A patch of protein surface that sets aromatic and sulfur-containing side chains beside charged groups and exposed backbone poses a mixed problem: a binder must cover the greasy parts while compensating the polar ones for the water they lose. The calponin-homology (CH) domain of human GAS2-like protein 1 presented such a patch to a 70-residue minibinder. All structures and binding effects described here were computed, and experiments might show something different.

Target sequence: EAMKEDLAEWLNALYGLGLPGGGDGFLTGLATGTTLCQHANAVTEAARALAAARPARGVAFQAHSVVPGSFMARDNVATFIGWCRVELGVPEVLMFETEDLVLRKNEKSVVLCLLEVARRGA

Starting binder: SPPTKEQLEVAAYFVSLLDELWDKVKDSPSEELKKEVFESGHKMRIRFNELLEAGKSAKYLFRVVERMFQ

Predicted complex (target, then binder):
């Protein structure tokens, strides 16, 4: 809960979102994958500006008009997961799977991964 | 360089075919089938985006999409 509140405040500040920090709704606000993919590209651009070796490549994703539960929402989430693994090297024990977010099956795994993304992106 | 209008039109067509494919399976009780269909569609999208980033023409991209969905 406290870690989720910190993530929500962080994402809200960066992307102008209204994610709830407590209770339900955190995963719902991220379920189209658009914010996560936007963040992956922001991290990649910052790394390029610093001449860091990783992350080297951003992601191509559907940014607009994405319906929750659609193919493109799932595709955005899967694209973000792939970027975490390949570009940031997030350990598998900290990764989540598409269903964890899209079907709201495992908030803990999503939170752990996003904390690691935040740590590595700093 | 940014995609042309024609390339974006092919991309929109491709997305509509992916959505149509997903609509056929989204209500299946088989999670395995849904996972397999999704993973196939995701690989198709990755390939399409690689070709788009490589600068392939809208005509070329359209032929690739037609091939993917036969």
């Amino acid at each position: 809960e406290a870690m989720k509140e910190d993530l929500a405040e962080w994402l809200n500040a960066l992307y102008g979102l209204g994610l709830p920090g407590g209770g339900d709704g955190f995963l719902t606000g991220l379920a189209t994958g658009t914010t996560l993919c936007q963040h992956a590209n922001a991290v990649t651009e910052a790394a390029r500006a610093l001449a860091a070796a990783r992350p080297a490549r951003g992601v191509a994703f559907q940014a607009h008009s994405v319906v929750p539960g659609s193919f493109m929402a799932r595709d955005n989430v899967a694209t973000f997961i792939g970027w975490c693994r390949v570009e940031l090297g997030v350990p598998e024990v900290l990764m989540f799977e598409t269903e964890d977010l899209v079907l709201r099956k495992n908030e803990k795994s999503v939170v752990l991964c996003l904390l690691e993304v935040a740590r590595r992106g700093a | 360089s940014p995609p042309t209008k024609e390339q974006l039109e092919v991309a929109a067509y491709f997305v509509s075919l992916l959505d149509e494919l997903w609509d056929k399976v989204k209500d299946s009780p088989s999670e395995e089938l849904k996972k397999e269909v999704f993973e196939s569609g995701h690989k198709m999208r990755i390939r399409f985006n690689e070709l788009l980033e490589a600068g392939k023409s809208a005509k070329y991209l359209f032929r690739v999409v037609e091939r993917m969905f036969q």

On the binder's first helix, Val15 rested on target Met72 and Leu18 on target Phe71, while Trp22 lay against target Ser70, Phe71 and Arg74 and hydrogen-bonded to the Gly69 backbone. On its second helix, Phe38 covered target Phe71, Arg74, Asp75 and Ala78, and His42 and Arg45 both engaged target Asp75. Farther along, binder Asn49 met target Ala60, and binder Glu53 paired with target Arg57. This design was the first reference, the best design so far against which a variant was judged.

The Phe38Ser and His42Leu variant seemed, in the prediction, to bind far less strongly than the reference. It gave up a broad aromatic contact and a hydrogen bond to target Asp75, and could not be placed reliably on the target. Either loss might have been responsible.

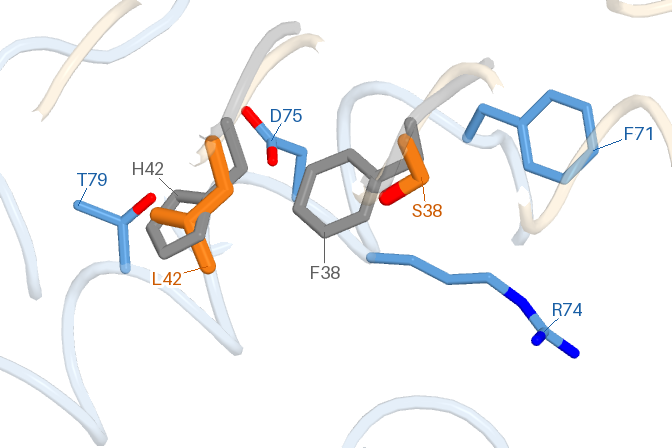
Phe38Ser and His42Leu near target Phe71, Arg74, Asp75 and Thr79, with the old binder laid onto the new pose, old side chains gray, new ones orange and target residues blue. Each close-up shows one of several predicted models, with close polar atoms joined by dashes; the text follows the consensus of the predictions, so the two can differ.

Lys26Glu with Asn49Gln was worth a look because it impaired predicted binding. Binder Glu26 grazed target Gly69, Gln49 added a hydrogen bond to the target's Gly58 backbone, and the first helix gained packing on target Phe61. However, binder Arg45 lost its hold on the target's Ala60 backbone and Met72, and binder His42 left target Ala78. The new contacts apparently did not repay those losses.

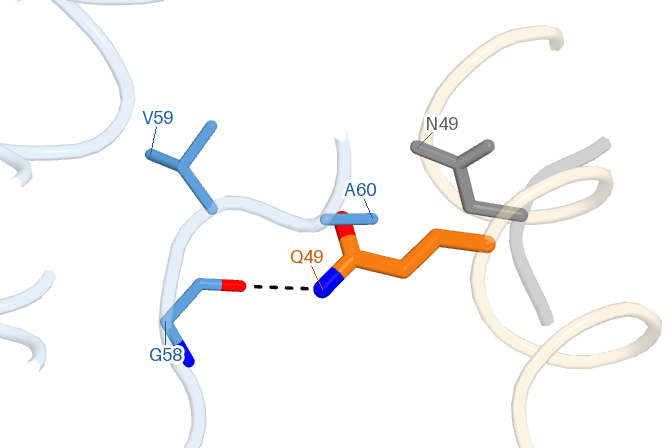
Asn49Gln beside target Gly58, Val59 and Ala60.

Our model estimated that Leu18Tyr with His42Met greatly diminished binding. No dependable bound arrangement emerged. Tyrosine may have crowded target Phe71 where leucine had fitted, and methionine could not replace histidine's hydrogen bond to target Asp75.

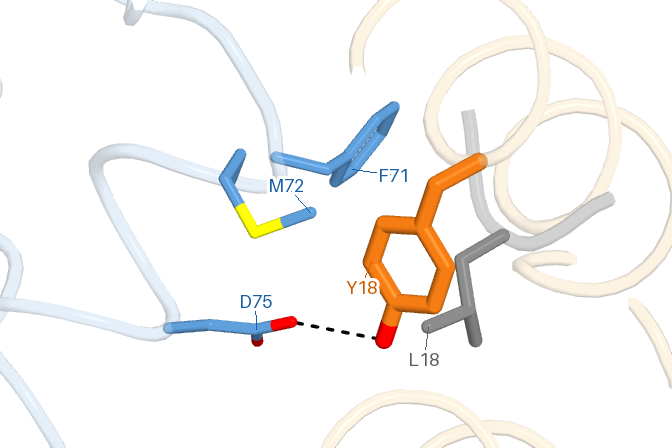
Leu18Tyr with target Phe71, Met72 and Asp75.

With Gly41Val and His42Lys engineered into the binder, the target was predicted to find it a far looser partner. Its position on the target became uncertain. Binder Gly41 had only skimmed target Phe71, so a branched side chain may not have fitted there. Lysine could in principle pair with target Asp75, but its charge did not rescue this combination.

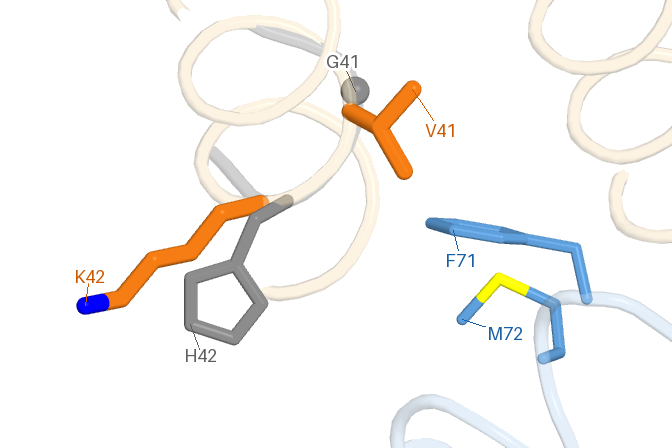
His42Lys and Gly41Val near target Phe71 and Met72, with the old binder laid onto the new pose.

Once Trp22Ser and Arg45His were made, the modelled interaction was severely undermined, and no convincing complex formed. Serine was too small to replace the indole spread over target Ser70, Phe71 and Arg74. Histidine, shorter than arginine and mostly neutral, was unlikely to keep the salt bridge to target Asp75.

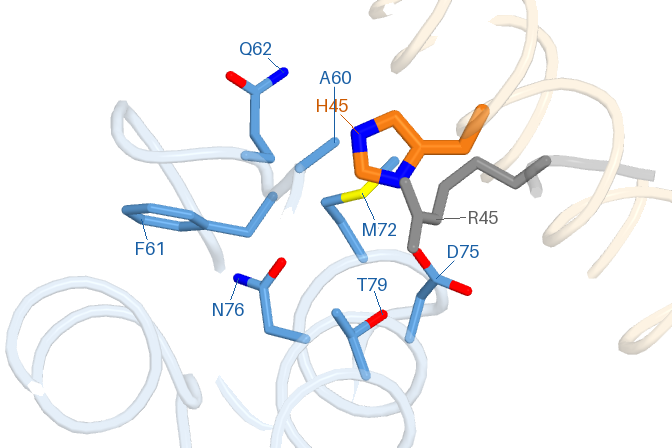
Arg45His among target Ala60, Met72, Asp75, Thr79 and their neighbours.

When Ala11Lys and Asp19Asn were made, binding was expected to be better. Binder Asp19 had hardly met target Phe71 and Met72, whereas Asn19 hydrogen-bonded to the backbone of both. Binder Lys11 only brushed target Gln62, and the salt bridge from binder Glu53 to target Arg57 disappeared. Satisfying exposed backbone was the likelier source of the gain, though neither mutation was tested alone. This variant became the reference.

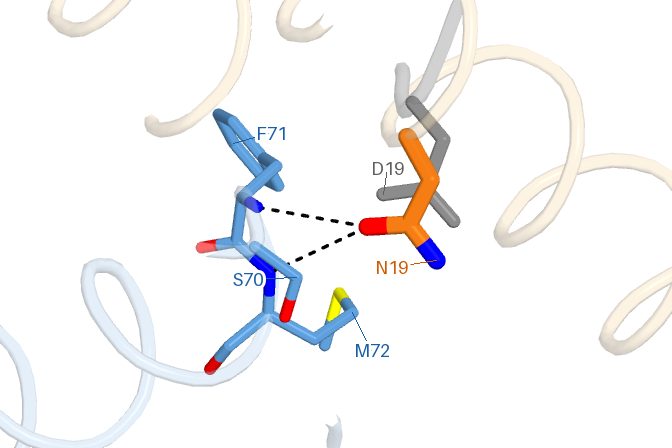
Asp19Asn beside target Ser70, Phe71 and Met72.

The Pro29Ala and His42Arg variant appeared in the model to bind more strongly than the reference. Binder position 29, in a loop, made no lasting target contact before or after. Where histidine had offered target Asp75 a hydrogen bond, Arg42 formed a salt bridge with it, bonded to its backbone and to target Thr79, and lay against target Ala78. Arginine's long reach and charged, donor-rich tip plausibly suited this cluster of oxygen atoms. Both mutations were carried forward.

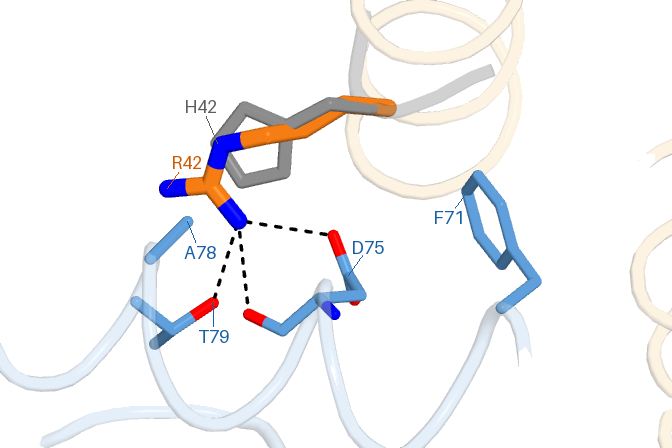
His42Arg with target Phe71, Asp75, Ala78 and Thr79.

Asn19Glu with Val65Leu merited a look because it improved computed binding. Binder Glu19 kept the hydrogen bonds to the backbone of target Phe71 and Met72 and added packing against target Ser70 and Phe71. Its extra methylene may have allowed a fit that the original aspartate, with the same charge, could not achieve. Leu65, on the binder's third helix, did not engage the target, though an indirect effect remained possible. Both entered the reference.

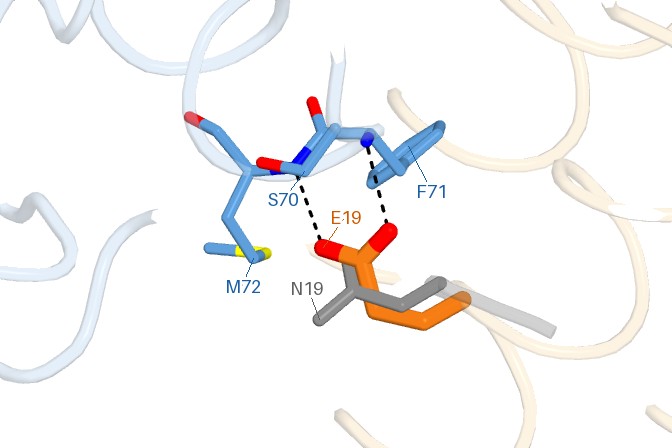
Asn19Glu beside target Ser70, Phe71 and Met72.

The model estimated that Glu19Asn with Asn49Ala diminished binding. Back at asparagine, binder position 19 retained its backbone hydrogen bonds but lost the packing on target Ser70 and Phe71. Binder position 49 had only a glancing contact with target Ala60 in either form. The lost packing was the visible change, but the alanine could also have contributed.

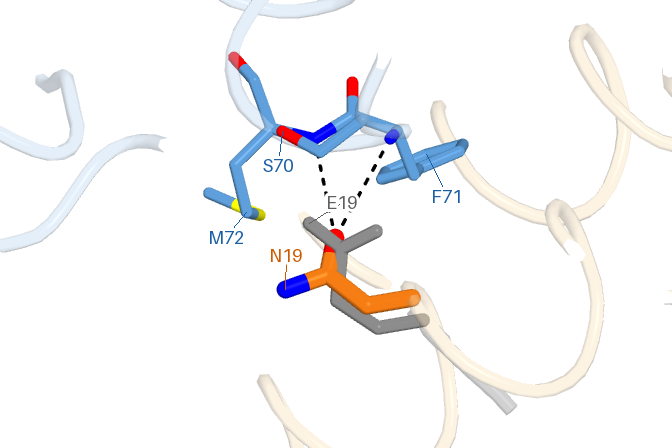
Glu19Asn next to target Ser70, Phe71 and Met72.

With Ser16Lys and Lys24Ala built into the binder, the target was expected to find it an essentially unchanged partner. Both positions lay on the first helix, and neither held a steady target contact in either form. Relocating a positive charge between them seemed to matter little, and the reference stayed.

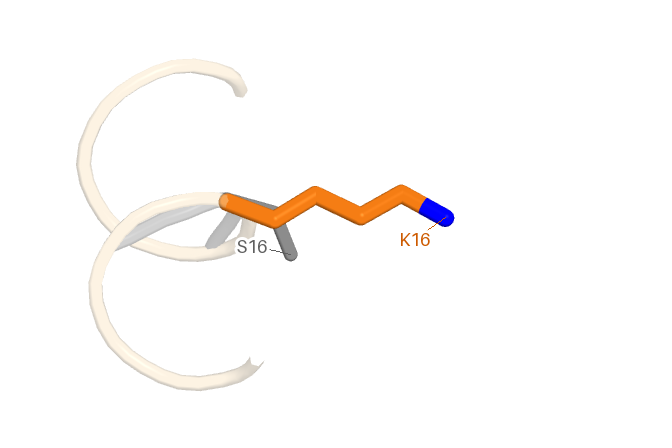
Ser16Lys, with no target residue close enough to be drawn.

Once Glu19Asn and Leu21Arg were made, the predicted interaction was preserved at about the level of the reference, which was retained. Binder Asn19 again kept the backbone bonds without the packing, and binder Arg21 found no target partner. Binder Trp22 lost its bond to target Gly69 and binder Arg42 its packing on target Thr79, while binder Arg45 settled against target Asp75. The contacts did not explain why this reversion was tolerated, so glutamate's advantage over asparagine looked modest or dependent on context.

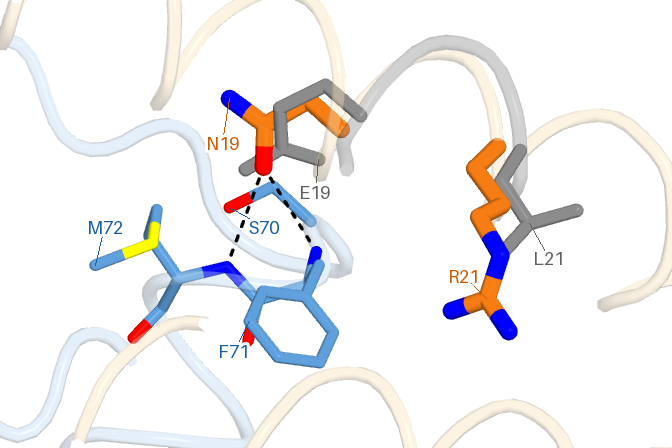
Glu19Asn and Leu21Arg with target Ser70, Phe71 and Met72.

When Gly41Ile and Arg42His were made, binding was predicted to be far poorer. Binder Ile41 now pressed on target Phe71, but binder Trp22 lost its contacts with target Gly69 and Ser70. His42 kept a hydrogen bond to target Asp75 without arginine's salt bridge or its bond to target Thr79. A thinner polar network and crowding near the target's aromatic ring were both plausible causes.

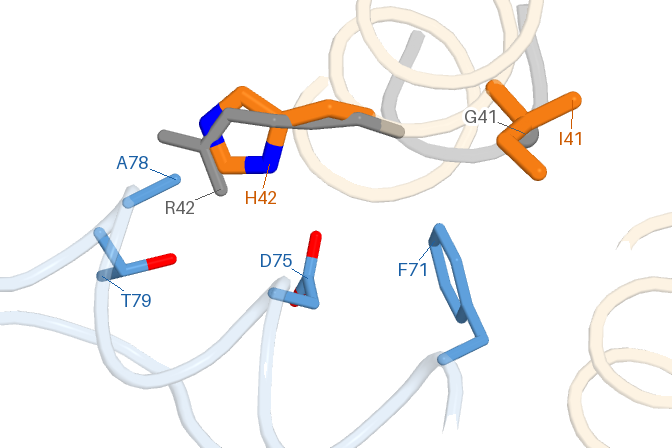
Arg42His and Gly41Ile near target Phe71, Asp75, Ala78 and Thr79.

The Glu19Met and Gly41Met variant seemed, as modelled, to bind much less strongly than the reference. Binder Met19 forfeited the bonds to the backbone of target Phe71 and Met72 and scarcely reached target Ser70. Binder Met41 leaned on target Phe71, and binder Trp22 again let go of target Gly69 and Ser70. That recurrence suggested that bulk at position 41 disturbed the neighbouring fit, although its cost could not be separated from that of Met19.

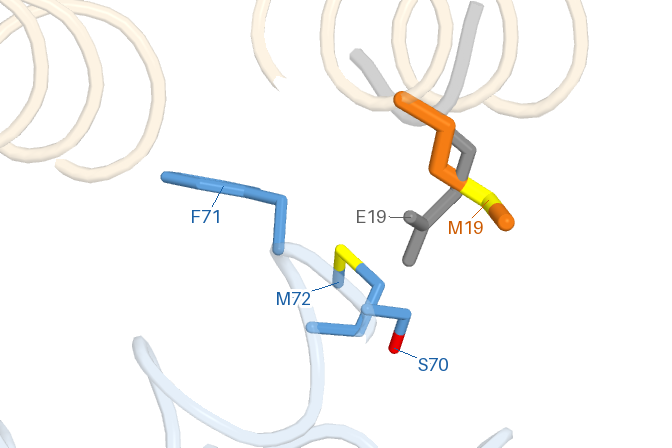
Glu19Met beside target Ser70, Phe71 and Met72.

Lys11Thr with Arg42Met deserved a look because it sharply impaired predicted binding. Binder position 11 lost only a faint contact with target Gln62. Met42, long but uncharged, surrendered the salt bridge and hydrogen bonds around target Asp75 and Thr79 and merely skimmed the surface. This pointed to arginine's polar tip as the more important loss.

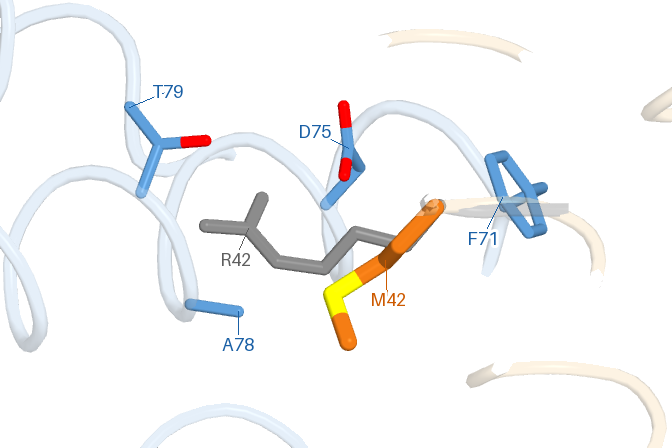
Arg42Met with target Phe71, Asp75, Ala78 and Thr79.

Our model estimated that Pro3Leu with Val15Tyr left binding about the same. Binder position 3, in a loop, stayed out of the interface. Tyr15 kept valine's contact with target Met72 and extended to target Gln62, but the wider coverage brought no evident benefit, and neither mutation was kept.

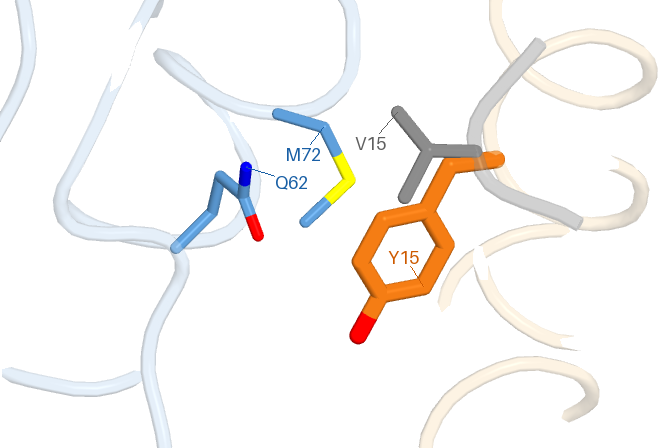
Val15Tyr beside target Gln62 and Met72.

The best design overall was therefore the reference established by Asn19Glu and Val65Leu. Relative to the start it carried Ala11Lys, Asp19Glu, Pro29Ala, His42Arg and Val65Leu, and it was predicted to bind far better, through a confidently modelled interface.

Final binder: SPPTKEQLEVKAYFVSLLEELWDKVKDSASEELKKEVFESGRKMRIRFNELLEAGKSAKYLFRVLERMFQ

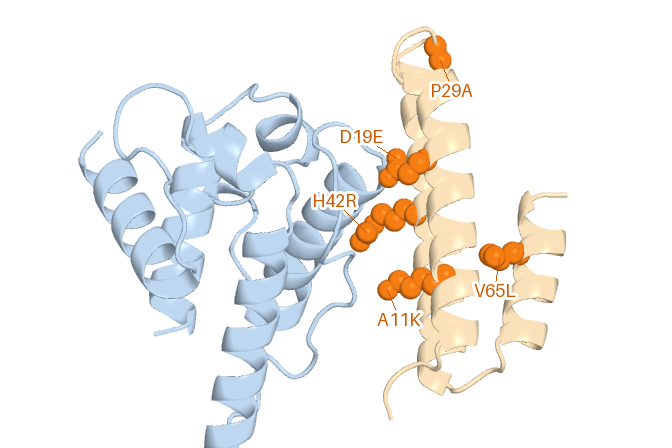
The whole final complex, with the target pale blue, the binder pale orange and side chains that differ from the start shown as orange spheres.

The predictions favored a binder that surrounded target Phe71 and Met72 with nonpolar side chains, here Val15, Leu18, Trp22 and Phe38, with tyrosine tolerated at position 15. Around this core they favored glutamate, or possibly asparagine, at binder position 19 to hydrogen-bond to the target backbone, and arginines at binder positions 42 and 45 to engage target Asp75 and Thr79. They disfavored variants that shrank the binder's aromatic residues, put nonpolar side chains at 19 or 42, replaced either arginine, or enlarged Leu18 or Gly41. Because mutations always came in pairs, these preferences remained inferences, best supported at the repeatedly varied binder positions 19 and 42.